# Designing a minibinder for the nucleoside diphosphate kinase regulator

A phenylalanine stands out from one strand of our target, the nucleoside diphosphate kinase regulator, with a leucine, a tyrosine and several charged side chains nearby. Facing it is an 87-residue helical minibinder. All structures and outcomes here are computed predictions, and none has been measured.

Target sequence: MSNHIIVTTGIYDAIKDTLRRKKVSIEEEKRLTEELRKAKQVLRRDLPPDIVTVGRKVTLKDHTLDFEHEYIFVASTKEKLKKNKLSILSDIALAVVGYKVGDVINWPFRDGERKIEILKVEAWEG

Starting binder: DNNASFIFERRIAFQARLKKFEKILKEIKSGSSLSSSKLKELKAALKKHYNLTVKVYKALKEAGDKDAKEFKKIVKKYKKLLKEGLQ

Here is the predicted structure of the unmutated complex.
């Protein structure tokens, strides 16, 4: 059975708005529409600490490109690439938002499919 | 903007992988042996990564993005490694 993502209502609404504004590819839109349909919405205080979401530092392993990188996912207005702060609505974040440590996601990025594993999720305070 | 984070992430990903391919091909040239199945895997991965890098380069070039020049250099490096790995 497929895993459902766990998100706050705010993140759910932000993803839905991104789809409405056509800011993702057709394949990503199809995938995100299905993820939102199955999504579990919770209050922030009920969000498990190992779930990828805004305000967290996330280490990802890309199995297709064979590299690891750590990101700080932030609200789009707080994106600061020089400080490794990427919008929770960036394509790499959209691929993993709502998933937990240990999940492996095959994602249809506009430039090709990639297999992403979530290695670590940490609280981040900036 | 969405293009900036896209470019940022792809730069990190492709440069990191390029370094690993350069190292592996250097080891092959120095006489390291790989099984035929692992060599086939390496060639397939190298070709896949070359194709992904070309897609990013073309998208940036068509958009007139100044970062296309950087990705053209990465494409050239992958292309060279691909020729060396398929000989």
């Amino acid at each position: 059975m497929s895993n459902h993502i766990i998100v706050t209502t705010g993140i759910y609404d932000a993803i839905k708005d991104t789809l409405r504004r056509k800011k993702v590819s057709i394949e990503e839109e199809k995938r995100l529409t299905e993820e939102l349909r199955k999504a579990k919405q919770v209050l922030r205080r009920d969000l498990p600490p190992d779930i990828v979401t805004v305000g967290r530092k996330v280490t990802l392993k890309d199995h297709t490109l064979d590299f690891e990188h750590e990101y700080i996912f932030v609200a789009s207005t707080k994106e600061k690439l020089k400080k490794n702060k990427l919008s929770i609505l960036s394509d790499i974040a959209l691929a993993v938002v709502g998933y937990k440590v240990g999940d492996v996601i095959n994602w249809p990025f506009r430039d090709g499919e990639r297999k992403i594993e979530i290695l670590k999720v940490e609280a981040w305070e900036g | 903007d969405n293009n900036a984070s896209f470019i940022f992430e792809r730069r990190i990903a492709f440069q990191a992988r390029l370094k690993k391919f350069e190292k592996i091909l250097k080891e092959i040239k120095s006489g390291s042996s790989l099984s035929s199945s692992k060599l086939k895997e390496l060639k397939a991965a190298l070709k896949k990564h070359y194709n992904l890098t070309v897609k990013v380069y073309k998208a940036l070039k068509e958009a007139g993005d100044k970062d296309a020049k950087e990705f053209k250099k990465i494409v050239k490096k992958y292309k060279k490694l691909l020729k060396e790995g398929l000989q």

The binder meets the target mostly through its first helix, with support from the second. Each trial makes substitutions in the incumbent, the best binder so far, and only improvements carry forward.

1. Is the binder worse with asparagine in place of Phe8 and proline in place of Glu9? Yes, it is predicted to bind far worse. On the first helix, Phe8 rests against the target's Leu81 and Leu86, while asparagine finds no lasting contact. Proline still touches the target's Tyr71 and Ile92 but loses the hydrogen bond to that tyrosine and the salt bridge to target Arg114. The binder also shifts, perhaps because proline distorts the helix.

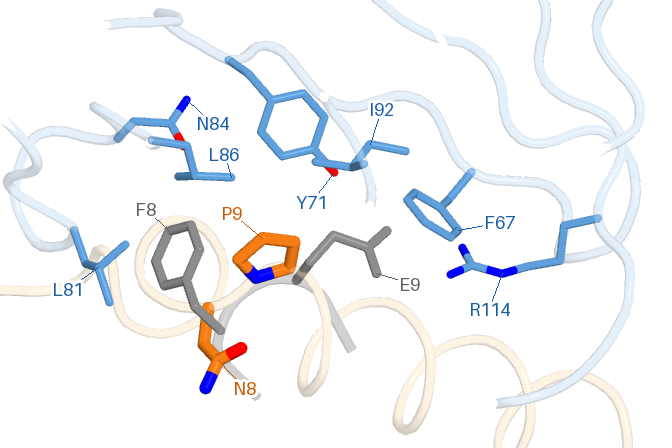
Proline in place of Glu9 and asparagine in place of Phe8 near target Tyr71, Leu81, Leu86 and Arg114, with old side chains gray, new ones orange and target residues blue. These views use one predicted model apiece and draw its polar contacts as dashes; only those that persist from model to model count as bonds in the text.

2. Is binding worse or better with aspartate in place of Ala13 and glycine in place of His49? Far worse, in the prediction. Asp13 gains a salt bridge to target Arg114 but puts a charge against the target's nonpolar Leu65 and Phe67, which is probably costly. On the second helix, glycine gives up histidine's contacts with target Leu65 and the Thr64 backbone. Either substitution could be responsible.

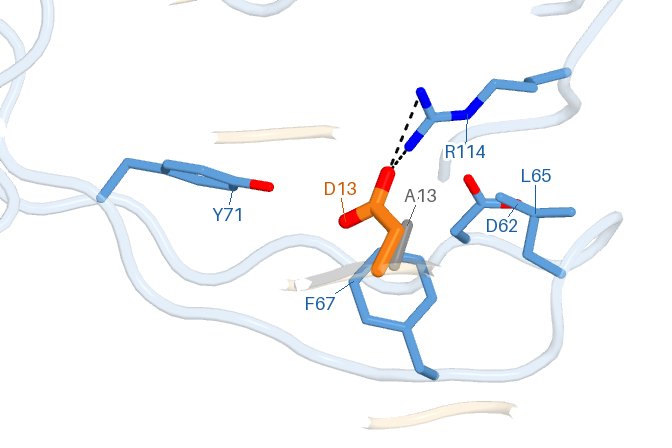
Aspartate in place of Ala13, beside target Leu65, Phe67 and Arg114.

3. What's the verdict on glutamate in place of both Asn2 and Phe6? Unfavourable, with much weaker predicted binding. Asn2, in the opening loop, only grazes target Lys23, whereas Phe6 lies against target Arg110 and Asp111. Trading that ring for an acid near an aspartate may hurt, but the variant cannot be placed reliably enough to tell.

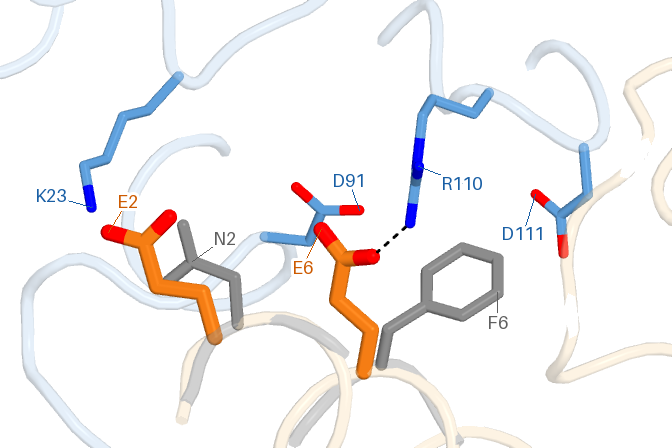
Glutamate in place of Phe6 and Asn2, with target Lys23, Asp91, Arg110 and Asp111.

4. Could tyrosine in place of Phe14 and lysine in place of Arg17 boost affinity? No, predicted binding stays about level. Both first-helix substitutions preserve the chemistry: the ring still meets target Leu65, and the positive charge still pairs with target Asp66. The starting design remains the incumbent.

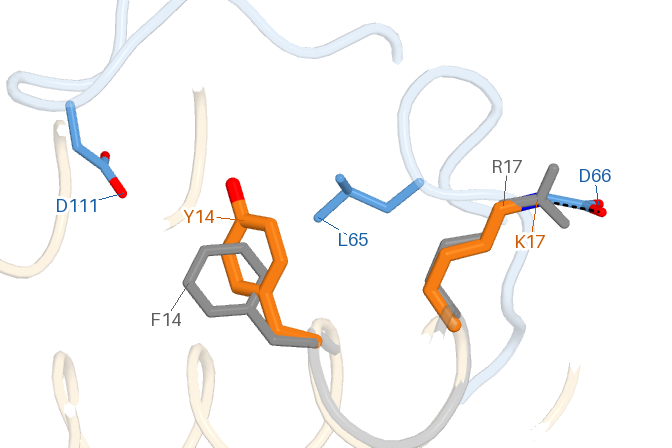
Lysine in place of Arg17 and tyrosine in place of Phe14, near target Leu65 and Asp66.

5. Does the binder fall behind the incumbent with threonine in place of Ile12 and arginine in place of Lys20? Yes, it is expected to bind worse. Threonine keeps the contacts with target Phe67 and His69, though it offers those rings less nonpolar surface. Arginine retains lysine's charge but loses its salt bridge and backbone hydrogen bond to target Asp66.

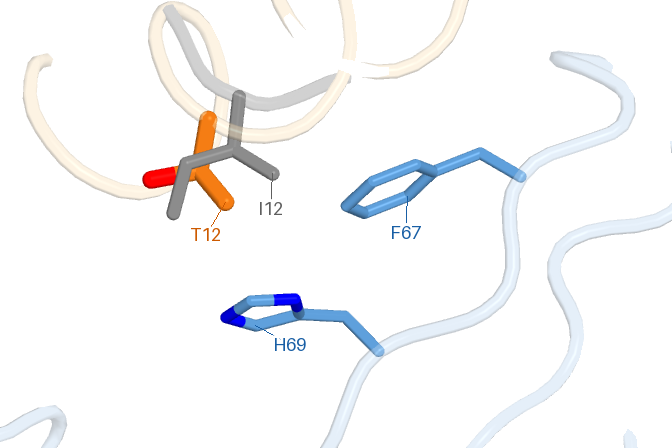
Threonine in place of Ile12, beside target Phe67 and His69.

6. Is binding worse or better with glutamine in place of both Asn3 and Arg17? Better, as modelled. Gln3 keeps the hydrogen bond to target Arg110. Gln17 exchanges a salt bridge with target Asp66 for a hydrogen bond to its backbone, and the binder's Lys48 takes over the charge pairing. That division of labour may help, though neither substitution is tested alone. Both enter the incumbent.

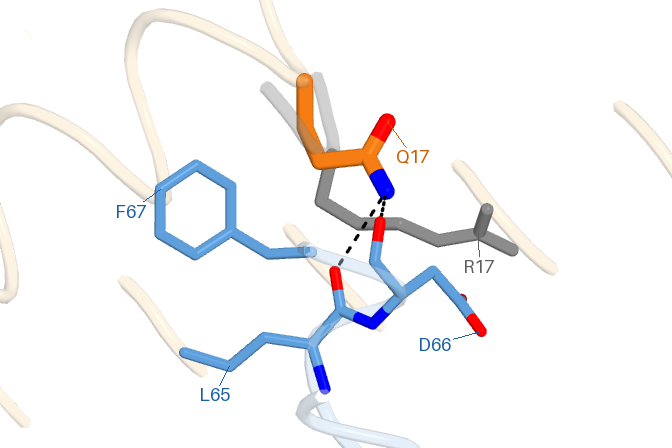
Glutamine in place of Arg17, near target Leu65, Asp66 and Phe67.

7. What's the verdict on phenylalanine in place of Ser5 and glutamine in place of Ala13? Unfavourable: computed binding is far weaker. Ser5 skims the target's Glu79, Leu81 and Ser90, and Ala13 sits against target Phe67. The ring may crowd its surroundings, or the amide may suit a nonpolar patch poorly, but no dependable bound structure emerges to check either idea.

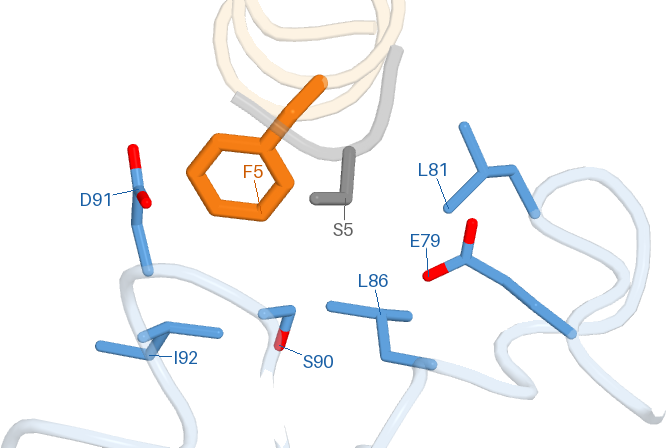
Phenylalanine in place of Ser5, with target Glu79, Leu81, Leu86 and Ser90.

8. Could alanine in place of Ser5 and glutamine in place of His49 strengthen binding? No, they are predicted to reduce it. Ala5 gains contact with target Leu86. However, His49 leans on the target's Leu65 and Asp66, and glutamine only brushes the leucine, a loss that may outweigh the gain.

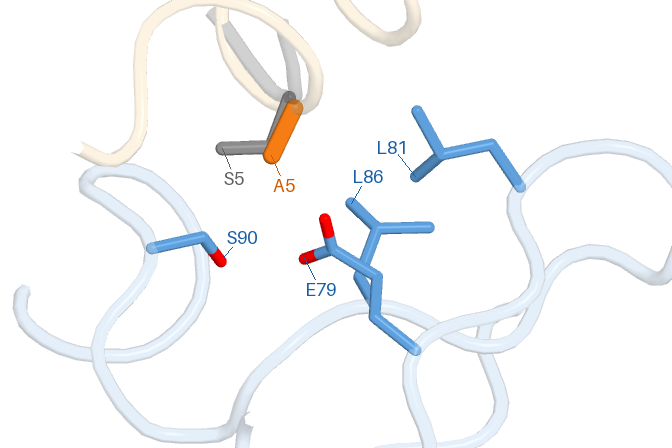
Alanine in place of Ser5, near target Leu81, Leu86 and Ser90.

9. Is the binder worse with leucine in place of Ala13 and isoleucine in place of Lys48? No, it is predicted to bind about the same. Leucine reaches target Leu65 as well as Phe67, so position 13 appears to have room for a larger nonpolar group. Isoleucine drops the second helix's hydrogen bond to target Thr64 and salt bridge to target Asp66, but the binder's Lys20 pairs with that aspartate, possibly compensating. The incumbent stays.

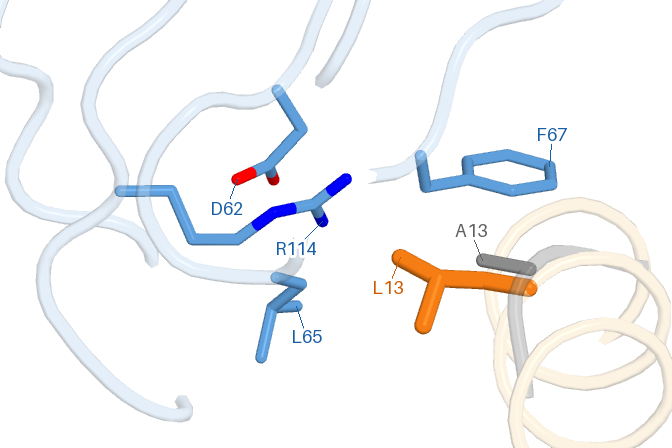
Leucine in place of Ala13, beside target Leu65 and Phe67.

10. Is binding worse or better with leucine in place of Phe6 and glutamate in place of Ala16? Much worse, by prediction, and the binder's position becomes uncertain. Leucine removes the flat ring that lies on target Arg110 and Asp111, while glutamate introduces a charge where alanine touches target Phe67. Both are plausible causes.

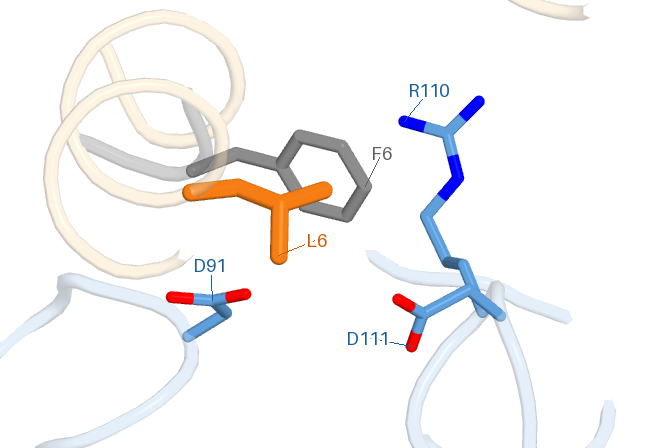
Leucine in place of Phe6, with target Asp91, Arg110 and Asp111.

11. What's the verdict on asparagine in place of Gln3 and glutamine in place of His49? Unfavourable, with weaker modelled binding. The shorter Asn3 misses target Arg110 here, although it reaches it in the starting design. Gln49 again makes little contact, and the binder's Lys48 loses its links to target Thr64 and Asp66. Two setbacks with Gln49 suggest that histidine is preferable, without isolating its effect.

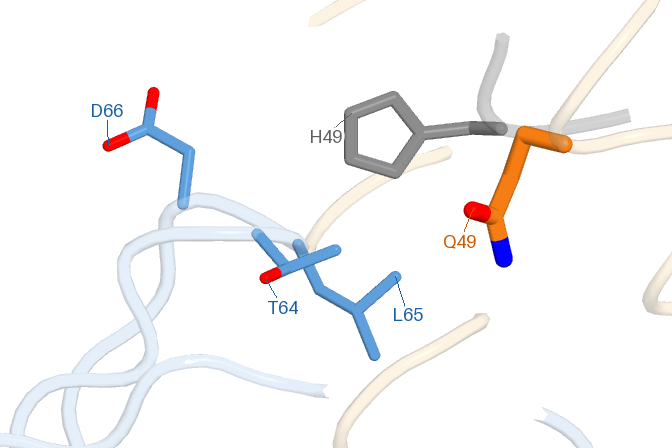
Glutamine in place of His49, near target Thr64, Leu65 and Asp66.

12. Could isoleucine in place of both Phe14 and Ala16 raise affinity? No, the expected affinity falls. Ile16 maintains contact with target Phe67, but Ile14 loses the ring's hold on target Leu65. Its shorter reach may be the problem, or added bulk at position 16 may explain why several contacts with target Asp66 also disappear.

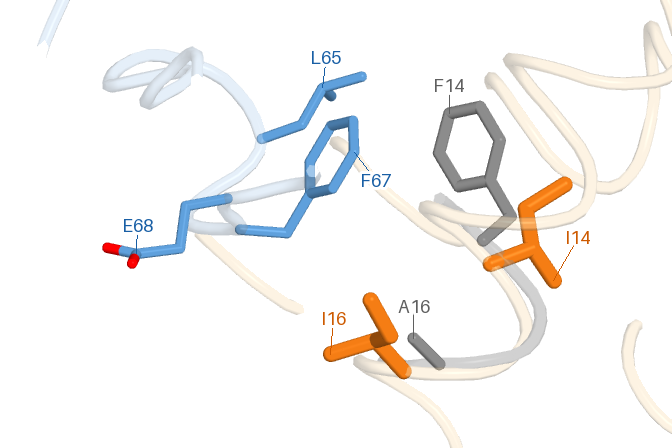
Isoleucine in place of Ala16 and Phe14, with target Leu65, Phe67 and Glu68.

13. Is the binder worse than the incumbent with aspartate in place of Glu9 and alanine in place of Gln87? No, it is predicted to bind better. The shorter acid keeps the hydrogen bond to target Tyr71 and the salt bridge to target Arg114, and it no longer sits close to target Asp62, which may ease repulsion. Position 87, at the binder's tail, has no stable contact before or after, though an indirect effect is possible. Both substitutions carry forward.

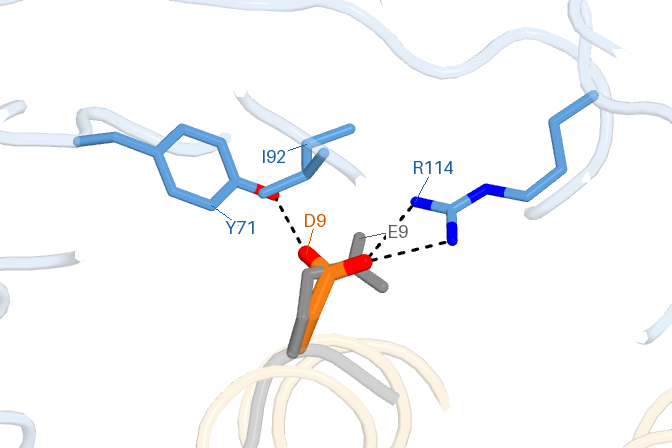
Aspartate in place of Glu9, beside target Tyr71, Ile92 and Arg114.

14. Is binding worse or better with tyrosine in place of Phe6 and isoleucine in place of Val56? Better, as computed. Tyrosine preserves the ring's contacts with target Arg110 and Asp111 and adds a hydrogen bond to the latter. On the second helix, position 56 switches from target Asp111 to target Leu65, a more natural partner for a hydrocarbon. The binder's Lys20 also regains target Asp66. Either substitution could drive the gain, and both join the incumbent.

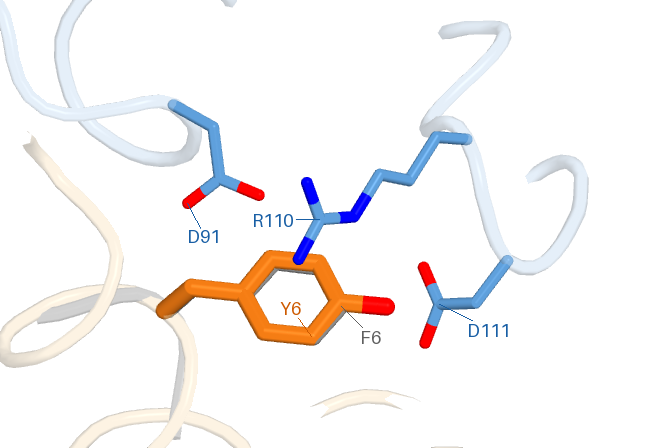
Tyrosine in place of Phe6, near target Asp91, Arg110 and Asp111.

15. What's the verdict on isoleucine in place of Ala4 and glutamine in place of Tyr6? Unfavourable: predicted binding drops sharply, leaving no trustworthy arrangement to inspect. Ala4 has only glancing contact with target Leu81, while Tyr6 engages target Arg110 and Asp111. Losing the ring is the likelier cause, given the earlier results with glutamate and leucine there.

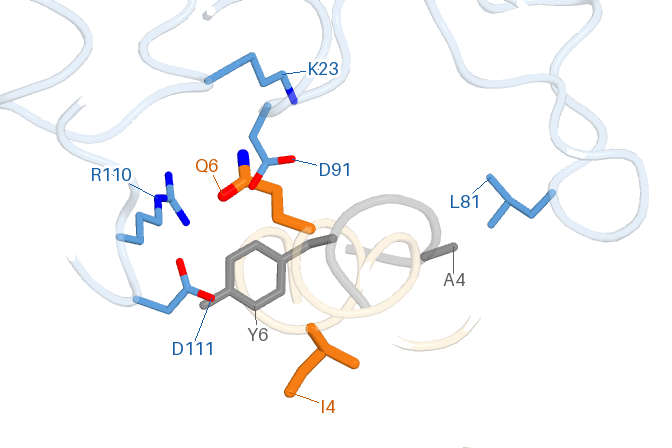
Glutamine in place of Tyr6 and isoleucine in place of Ala4, with target Leu81, Arg110 and Asp111.

16. Could glutamate in place of Asp1 and alanine in place of Leu52 boost binding? No, they are expected to reduce it greatly. Glu1 forms a salt bridge from the binder's tip to target Lys23. On the second helix, however, positions 52 and 56 both lose contact with target Leu65. A charge pair at a chain end is probably poor compensation for that nonpolar packing.

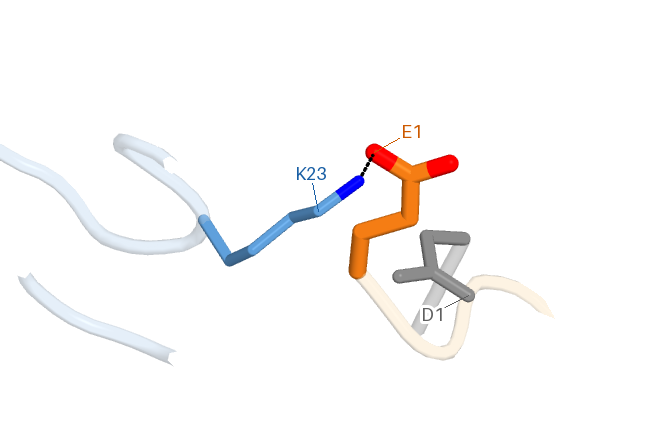
Glutamate in place of Asp1, beside target Lys23.

17. Is the binder worse with phenylalanine back in place of Tyr6 and glutamate back in place of Asp9? No, modelled binding is about the same, so the incumbent stands. Hydrogen bonds to target Asp111 and Tyr71 disappear, but the ring's packing and the salt bridge to target Arg114 survive. This suggests that having a ring and an acid matters more than which ones, and that Ile56 or Ala87 may account for some of the earlier gains.

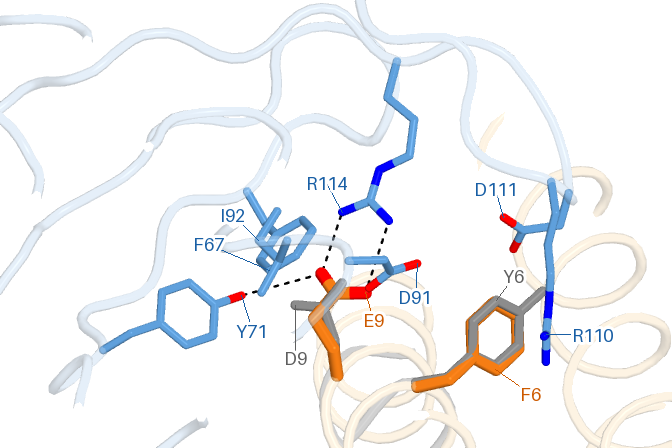
Glutamate in place of Asp9 and phenylalanine in place of Tyr6, near target Tyr71, Arg110, Asp111 and Arg114.

The best design overall comes from trial 14 and is predicted to bind far better than the start, with a confidently modelled interface. Its new residues are Gln3, Tyr6, Asp9, Gln17, Ile56 and Ala87.

Final binder: DNQASYIFDRRIAFQAQLKKFEKILKEIKSGSSLSSSKLKELKAALKKHYNLTVKIYKALKEAGDKDAKEFKKIVKKYKKLLKEGLA

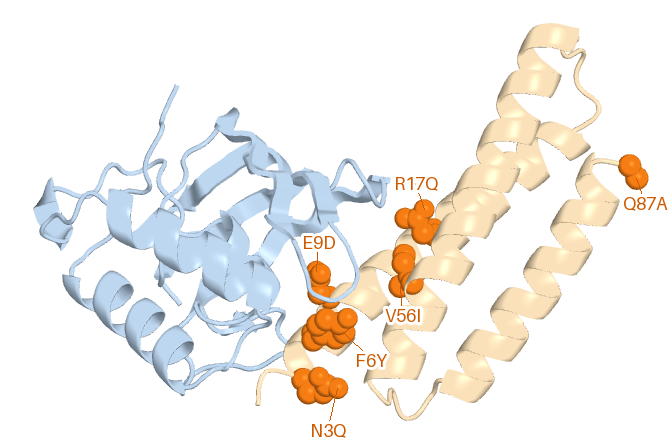
The whole final complex, with the target pale blue, the binder pale orange and side chains that differ from the start as orange spheres.

So what does this target want? On the binder's first helix, the predictions favour an aromatic ring at position 6 against target Arg110 and Asp111, and an acid at 9 facing target Tyr71 and Arg114. They also favour nonpolar side chains at 8, for target Leu81 and Leu86, and at 12, 13 and 16, around target Phe67. Glutamines at 3 and 17 supply hydrogen bonds. The binder's Arg10 pairs with target Asp91 and Asp111, though no trial tests it.

On the second helix, the favoured design covers target Leu65 with Leu52 and Ile56, while its Lys48 and His49 join Lys20 of the first helix around target Asp66. Because substitutions come in pairs, each preference is an inference. Taken together, the predictions argue against removing the ring at 6, putting proline at 9, placing polar or charged groups against target Phe67, and trimming the side chains that cover target Leu65.